Mutations in a nanobody designed against a ribbon-helix-helix domain-containing protein

The target was a ribbon-helix-helix domain-containing protein from Pseudomonadota.

Target sequence: MCKLFIDADPALWQSATHSLRIDGMVTSVRLENYFWQILEEIAQRDGMNTAQMITRLYHESIAAGHDLGNFTSFLRVCALRYQALQLSGDIPTSLEVPIGSLDGEHLVCRQVPSRAKQVH

Starting nanobody, numbered sequentially along the chain: EVQLVESGGGVVQPGGSLRLSCAASGFDFDDYSMYWYRQAAGIERELIASIGAYGATRYVDSVKGRFTISRDNSENTMYLQMNSLRAEDTGLYYCAAADDSDSDPDAPLEFYWGQGTLVTVSS

This is the structural model for those sequences.
């Protein structure tokens, strides 16, 4: 028996639903908290919040002709594929390296500021 | 009205520890990503750590393993535990927040800022 899995924080597999406003329409996405954390990490690397990144992926899926009937499964696969690419070394584990700088195909990313902007 | 109020700064010897706090009000704390920035004299502010609305954490290499960011959503407060402090950690530490609920992918992220709390590491 593997305590590695059993002793994990139960909050990780609790689900959270977030509503996205896409083109004036409200769309709900329900995922386990573990996937939300991974998607959040991906978005932050590229200077976006999680909702912005998901909205961009939604639009790109439409443009590619994908079936949106299983968009939450697509997002889970994205989260898992991200970790697999980190494991293989195709994505650096340093969070200072934007994902968009590596591939450039589907994400147009703004970096999280590493130096303060003068803002109000 | 949005307010971010930092506290916990002070004077400490090298190798010492400090715990900074950022108390937030005027927005739904659960929906915001929170950030710590540091500004040394004569240098622009630099991001040192962040914690997202869903708990994803990020650190710059110079503080990894020494600093721990955390948040307590029930108290609307973010923390920075700073251990093994070095002279180069001296500076003004700012809390910042960005709204995670805006889904427009073309909109720039907008940050709210605190006033800063001073940390001095000297022998």
């Amino acid at each position: 028996m593997c305590k590695l899995f059993i002793d994990a924080d139960p909050a990780l597999w609790q689900s959270a639903t977030h509503s996205l406003r896409i083109d004036g329409m409200v769309t709900s996405v329900r995922l386990e908290n573990y996937f939300w954390q991974i998607l959040e990490e991906i978005a932050q690397r590229d200077g976006m919040n999680t909702a912005q990144m998901i909205t961009r992926l939604y639009h790109e899926s439409i443009a590619a002709g994908h079936d949106l009937g299983n968009f939450t499964s697509f997002l889970r696969v994205c989260a898992l594929r991200y970790q697999a690419l980190q494991l293989s070394g195709d994505i650096p584990t340093s969070l200072e390296v934007p994902i968009g700088s590596l591939d450039g195909e589907h994400l147009v990313c703004r970096q999280v500021p590493s130096r303060a902007k003068q803002v109000h | 009205e949005v307010q971010l109020v930092e506290s916990g700064g002070g004077v400490v010897q090298p190798g010492g520890s400090l715990r900074l706090s950022c108390a937030a009000s005027g927005f739904d704390f659960d929906d915001y990503s929170m950030y710590w920035y540091r500004q040394a004299a004569g240098i622009e502010r630099e991001l040192i750590a962040s914690i997202g609305a869903y708990g994803a954490t990020r650190y710059v290499d110079s503080v990894k393993g020494r600093f721990t960011i955390s948040r307590d959503n029930s108290e609307n407060t973010m923390y920075l535990q700073m251990n093994s402090l070095r002279a180069e950690d001296t500076g003004l530490y700012y809390c910042a927040a960005a709204d995670d609920s805006d889904s427009d992918p073309d909109a720039p992220l907008e940050f709210y800022w605190g006033q800063g709390t001073l940390v001095t590491v000297s022998s």

All structures and binding effects described here were computed, and none was measured.

The first design changed S to N at position 101, in the nanobody's CDR3, where the serine had only grazed target N49. It was predicted to bind better than the starting sequence and became the parent, the design on which subsequent mutations were made. N101 lay lightly against target H18, N49 and A51. Its longer amide side chain may have reached this largely polar patch more easily, although such faint contacts explained little.

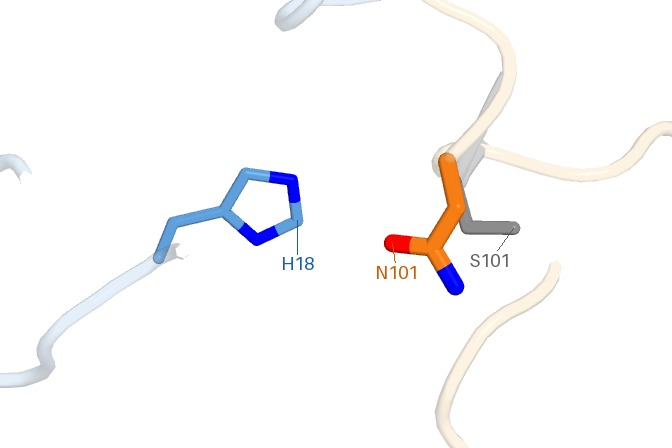
S to N at position 101 is shown beside target H18, with the old side chain in gray, the new one in orange and the target residue in blue. The close-ups each come from a single predicted structure, whose polar contacts are dashed; the discussion ignores those that don't recur across predictions.

The second design combined S to I at position 33, in CDR1, with S to T at position 103. S33 had made marginal contact with target E40 and Q44, while S103 had rested on target A51 and formed hydrogen bonds with the target at R21 and T55. The pair was computed to be favorable, and both mutations were carried forward. I33 packed against target Q44 and N49, and T103 kept only the backbone bond to target T55. Nearby, binder D100 gained hydrogen bonds to target N49 and T50. Fuller packing or a better seated CDR3 could have accounted for the gain, but neither mutation was tested alone.

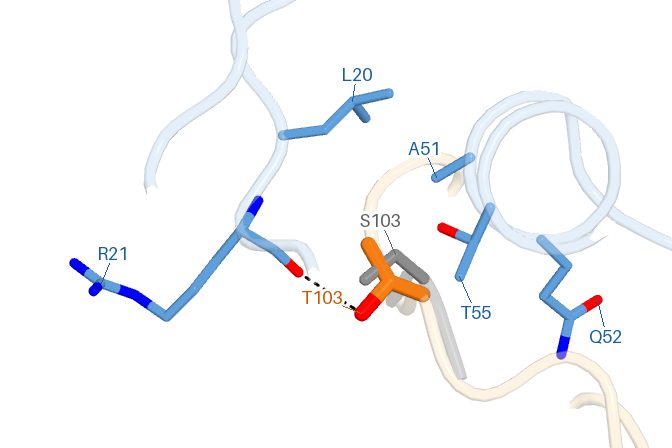
S to T at position 103 is shown with target L20, R21, A51, Q52 and T55.

Next, I to Y at position 33 was paired with D to K at position 99. I33 had lain against target Q44 and N49, and the backbone of binder D99 had hydrogen-bonded to that same N49. This design was predicted to bind far worse, and the parent was retained. No reliable complex emerged. The ring may have been too bulky, or the charge reversal may have disturbed CDR3, but the two effects could not be separated.

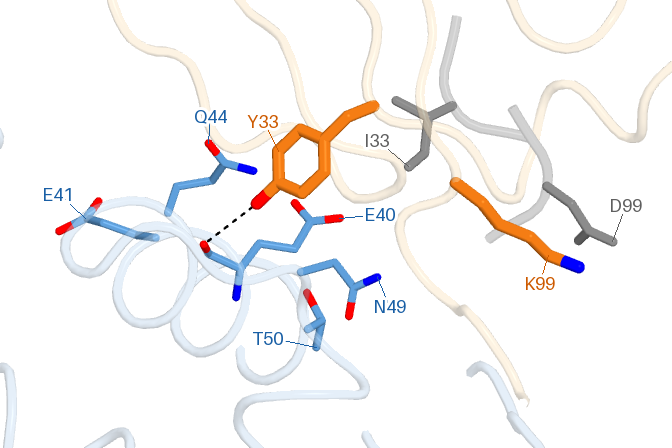
I to Y at position 33 and D to K at position 99 are shown with target E40, E41, Q44, N49 and T50.

In CDR2, the fourth design changed R to F at position 58. The arginine had hydrogen-bonded to the backbone of target Q44 and L95 and leaned against the latter. Predicted binding was about the same, and the mutation was not adopted. F58 packed against target L95 and E96, suggesting that the ring's broad surface roughly compensated for the lost hydrogen bonds.

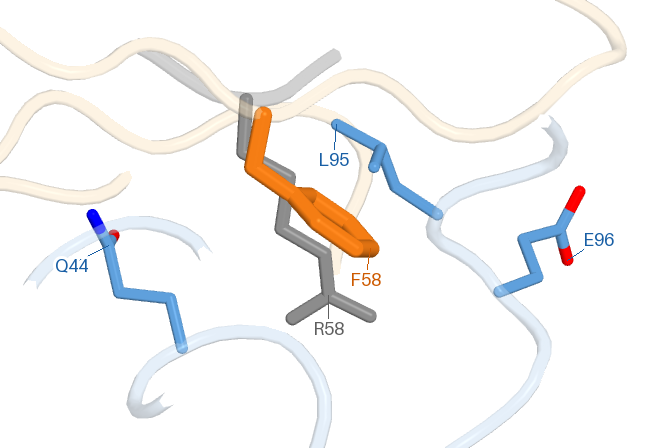
R to F at position 58 is shown with target Q44, L95 and E96.

The fifth design changed T to H at position 103, where the threonine's backbone had hydrogen-bonded to target T55. The mutation was computed to be strongly unfavorable and was dropped. H103 bonded to the backbone of target S19 and packed against target L20 and A51, but the T55 bond disappeared, as did the backbone bond from binder D100 to target N49. Accommodating the ring probably shifted the loop at a cost that its new contacts did not repay.

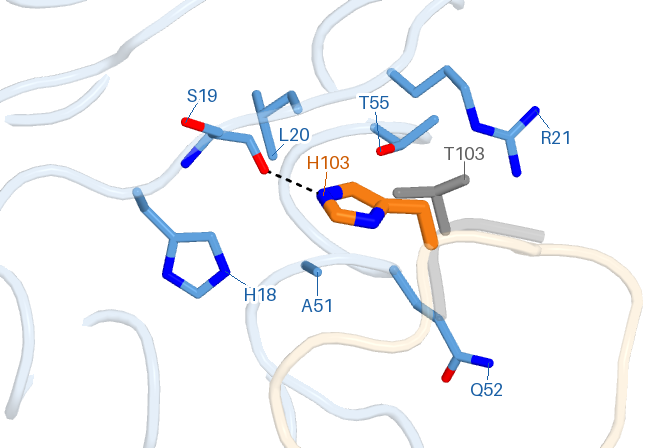
T to H at position 103 is shown with target H18, S19, L20, R21, A51, Q52 and T55.

Y to E at position 54, in CDR2, followed. The tyrosine had packed against W36, Q37 and E40 on a target helix, hydrogen-bonding to the latter two through its backbone and to target H18 through its side chain. The design was predicted to bind far more weakly, so Y54 stayed. The nanobody could not be placed on the target with confidence. Glutamate removed the aromatic surface and would have brought a negative charge near target E40, either of which might have undermined this contact.

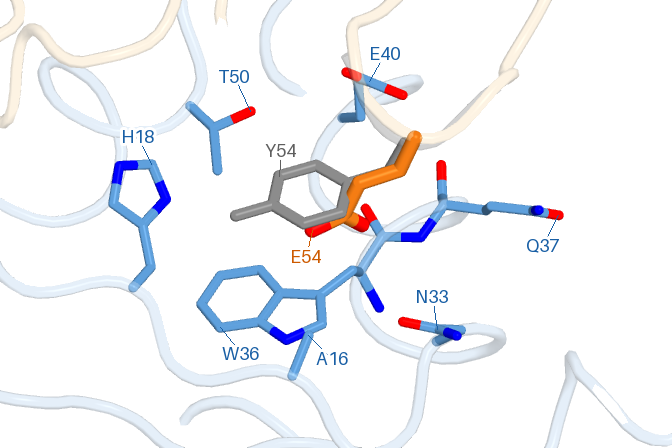
Y to E at position 54 is shown with the variant laid onto the parent's pose, beside target H18, W36, Q37 and E40.

The seventh design carried Y to F at position 54 and T to I at position 57. Y54 had bridged target H18 and the helix around W36, whereas binder T57 had only brushed target L95. The pair was computed to be roughly neutral, leaving the parent in place. F54 lost the H18 bond but preserved the packing and backbone bonds to the helix. I57 remained peripheral, and binder Y35 gained contact with target Q44. The ring at position 54 therefore seemed more important than its hydroxyl, although compensation by the second mutation was possible.

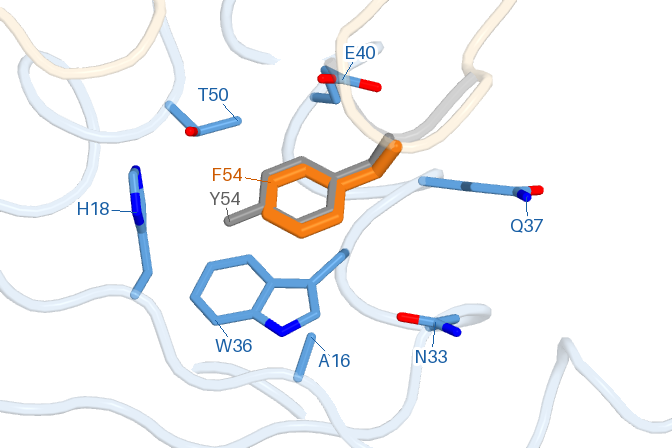
Y to F at position 54 is shown with target A16, H18, N33, W36, Q37, E40 and T50.

The eighth design changed L to I at position 109, a CDR3 residue that had nestled against target M48 and N49. It was predicted to bind much worse and was set aside. No dependable binding mode was obtained, so there were no new contacts to interpret. Because the two side chains are equal in size and similarly hydrophobic, shape was the likely cause: isoleucine branches closer to the backbone and may have fitted neither the loop nor the target surface as well.

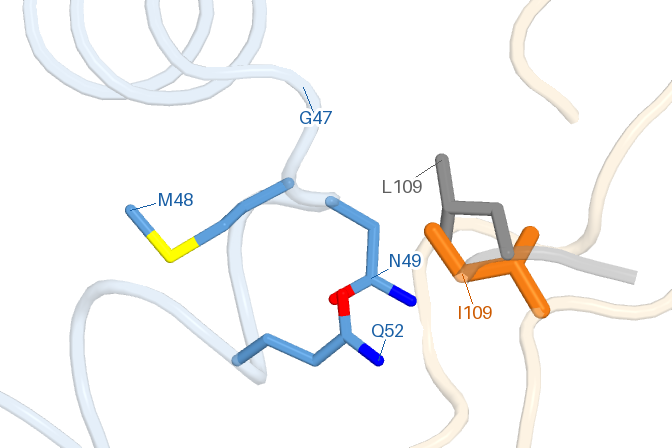
L to I at position 109 is shown with target G47, M48, N49 and Q52.

R to S at position 58 was then combined with D to T at position 102. R58 had engaged target Q44 and L95, and the backbone of binder D102 had bonded to target N49. Together the mutations were computed to be highly unfavorable, and neither was kept. S58 scarcely reached target L95, binder G55 and A56 lost their backbone bonds to target E40, and binder I33 lost its packing against target N49. T102 retained its bond and added contact with target Q52, while binder L109 reached target G47. Most losses lay in CDR2, suggesting that it needed a large residue at position 58, though T102 may have contributed.

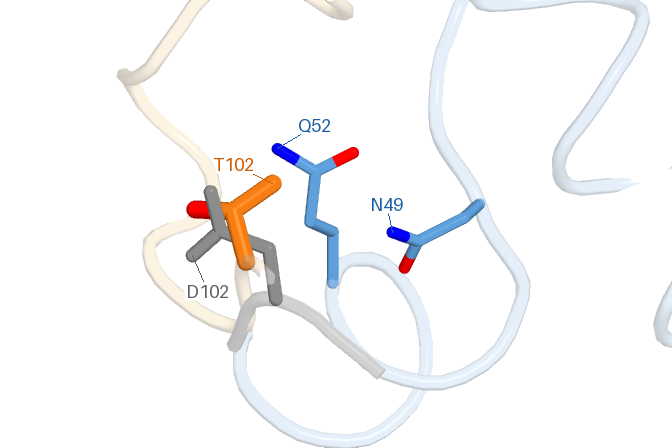
D to T at position 102 is shown with target N49 and Q52.

The tenth design introduced A to V at position 53 and P to I at position 105. A53 had made a backbone hydrogen bond to target E40. P105 had sat against Q52, T55 and R56 on a target helix, with a backbone bond to R56. This design was predicted to bind more tightly and became the parent. V53 kept its bond, and I105 covered the same target residues without the R56 bond. Binder D100 and T103 gained packing against target T50 and A51, respectively, although D100 lost its backbone bond to target N49. Replacing the rigid proline may have let CDR3 settle more closely, but the valine could also have helped.

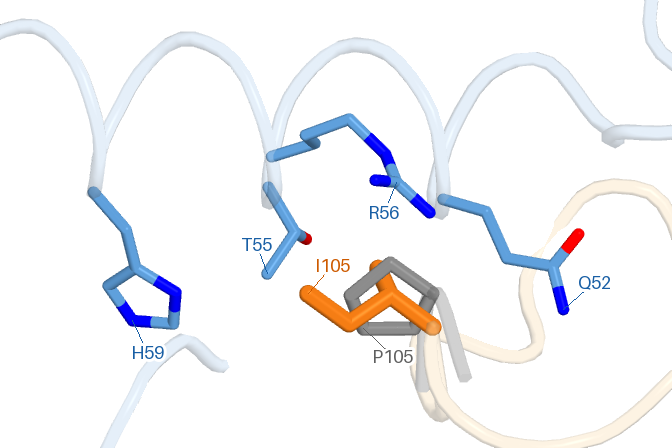
P to I at position 105 is shown with target Q52, T55, R56 and H59.

The next mutation was D to S at position 100. The aspartate had lain near the like charge of target E40, packed against target T50, and hydrogen-bonded to both the side chain and backbone of that threonine. Its own backbone had paired with that of target A51. The design was predicted to bind more weakly, and D100 was retained. S100 made only a backbone bond to target N49. The network around T50 was apparently worth more than any relief from charge repulsion.

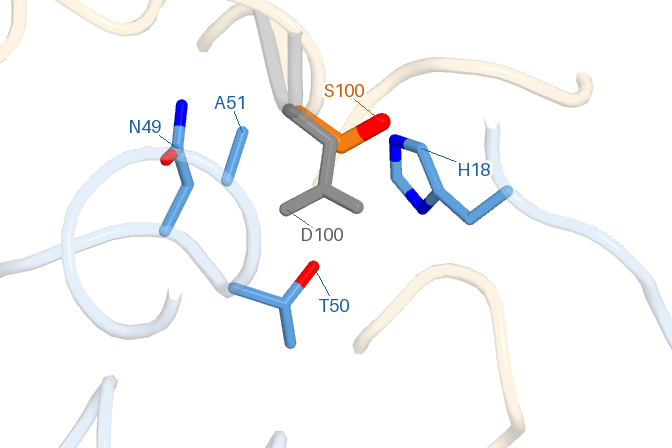
D to S at position 100 is shown with target H18, N49, T50 and A51.

The twelfth design joined N to T at position 101 with D to S at position 102. In the parent, N101 had hydrogen-bonded to target H18, and the D102 backbone to target N49. The combination was computed to be unfavorable and was not carried forward. S102 preserved the backbone bond, but T101 merely skimmed target N49 and A51. Binder D100 also lost its packing with target T50 and its bond to target A51. Threonine may have been too short to reach H18, though either mutation could have displaced the loop.

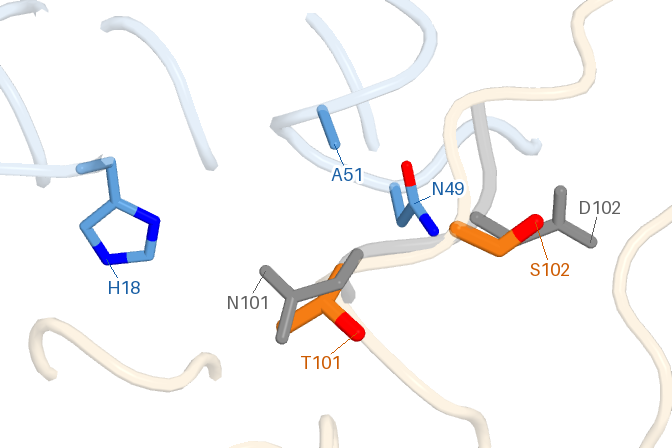
N to T at position 101 and D to S at position 102 are shown with target H18, N49 and A51.

Further along CDR3, T to S at position 103 was made with D to F at position 104. T103 had contacted target A51, and the backbone of binder D104 had bonded to target Q52. The resulting design was predicted to bind worse, and the parent stood. Both interactions persisted with the new residues, so the contacts did not explain the decline.

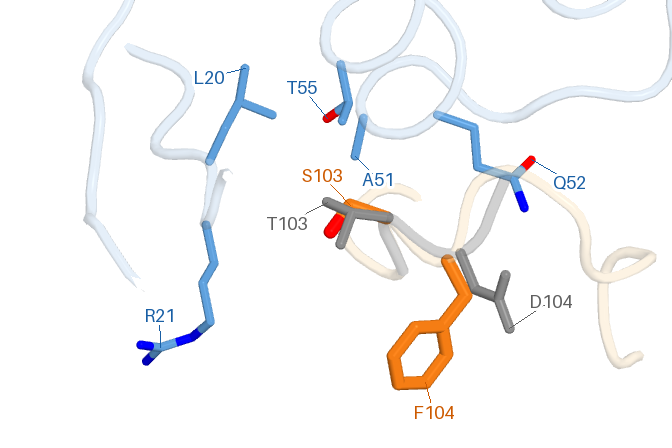
T to S at position 103 and D to F at position 104 are shown with target L20, R21, A51, Q52 and T55.

The fourteenth design changed I to K at position 105, where the isoleucine had lain across target Q52, T55 and R56. The mutation was computed to be unfavorable and was discarded. K105 kept only a glancing contact with target Q52, and binder D100 no longer packed against target T50. A flexible, positive side chain probably suited the surface beside target R56 less well than compact, nonpolar proline or isoleucine.

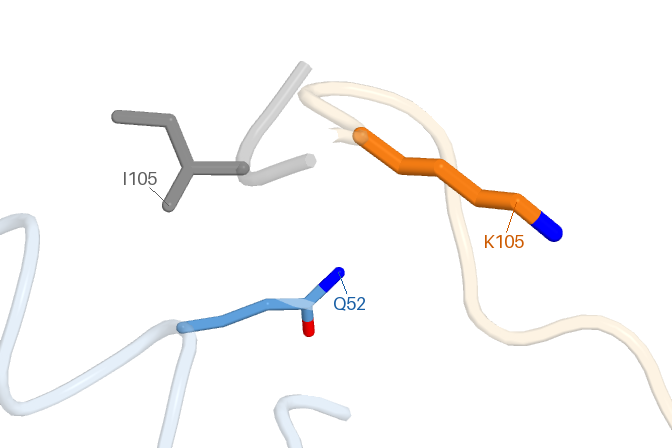
I to K at position 105 is shown beside target Q52, with the parent laid onto the new pose.

I to V at position 33 was next paired with G to R at position 55. I33 had packed against target Q44 and N49, and binder G55 had offered a backbone hydrogen bond to target E40. This design was predicted to bind more weakly, and neither mutation was adopted. V33 was left just touching target Q44, while binder R55 kept the backbone bond without adding contacts. Lost packing at position 33 was a plausible cause, but replacing glycine may also have strained CDR2.

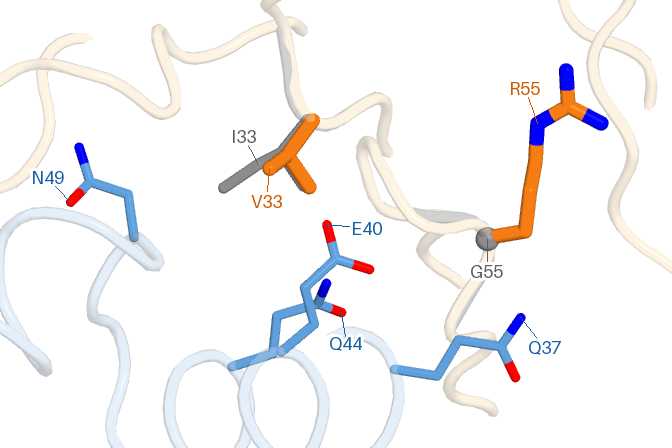
I to V at position 33 and G to R at position 55 are shown with target Q37, E40, Q44 and N49.

The sixteenth design combined Y to L at position 54 with D to S at position 104. Y54 had packed against target W36 and E40 and bonded to target H18, Q37 and E40, while binder D104 had held target Q52 through its backbone. It was predicted to bind far worse than the parent, and no trustworthy arrangement of the two proteins was found. The result was consistent with a need for an aromatic ring at position 54, although the serine's share was unknown.

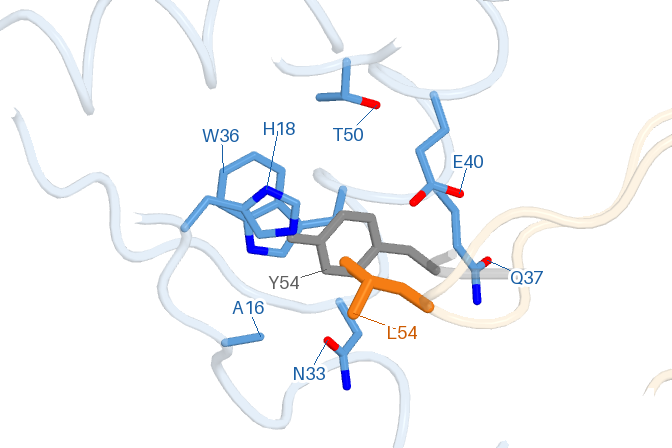
Y to L at position 54 is shown with target A16, H18, N33, W36, Q37, E40 and T50.

The best design overall was the tenth, which was predicted to bind far better than the starting nanobody. It carried S to I at position 33, A to V at position 53, S to N at position 101, S to T at position 103 and P to I at position 105.

Final sequence: EVQLVESGGGVVQPGGSLRLSCAASGFDFDDYIMYWYRQAAGIERELIASIGVYGATRYVDSVKGRFTISRDNSENTMYLQMNSLRAEDTGLYYCAAADDNDTDIDAPLEFYWGQGTLVTVSS

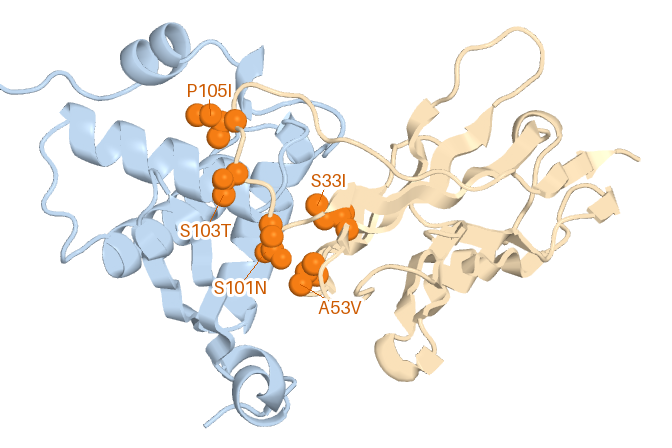
The whole final complex is shown with the target in pale blue, the nanobody in pale orange and the side chains that differ from the start as orange spheres.

Taken together, the predictions favored a binder that held the target helix around W36 and E40 with CDR2 and followed target residues M48 to R56 with CDR3, using backbone hydrogen bonds in both loops. In CDR2 they favored an aromatic ring at position 54 and a large side chain, arginine or phenylalanine, at position 58 against target L95. In CDR3 they favored aspartate at position 100 for target T50, asparagine at 101 near target H18, a small residue such as threonine at 103, a nonpolar one such as isoleucine at 105, and leucine at 109 against target M48 and N49. Isoleucine at binder position 33 appeared to suit target Q44 and N49, though that evidence came only from paired mutations.

The computed results argued against glutamate at binder position 54, serine at 100, histidine at 103, lysine at 105 and isoleucine at 109. More broadly, they favored side chains that filled the available space while leaving the neighboring loop contacts largely in place.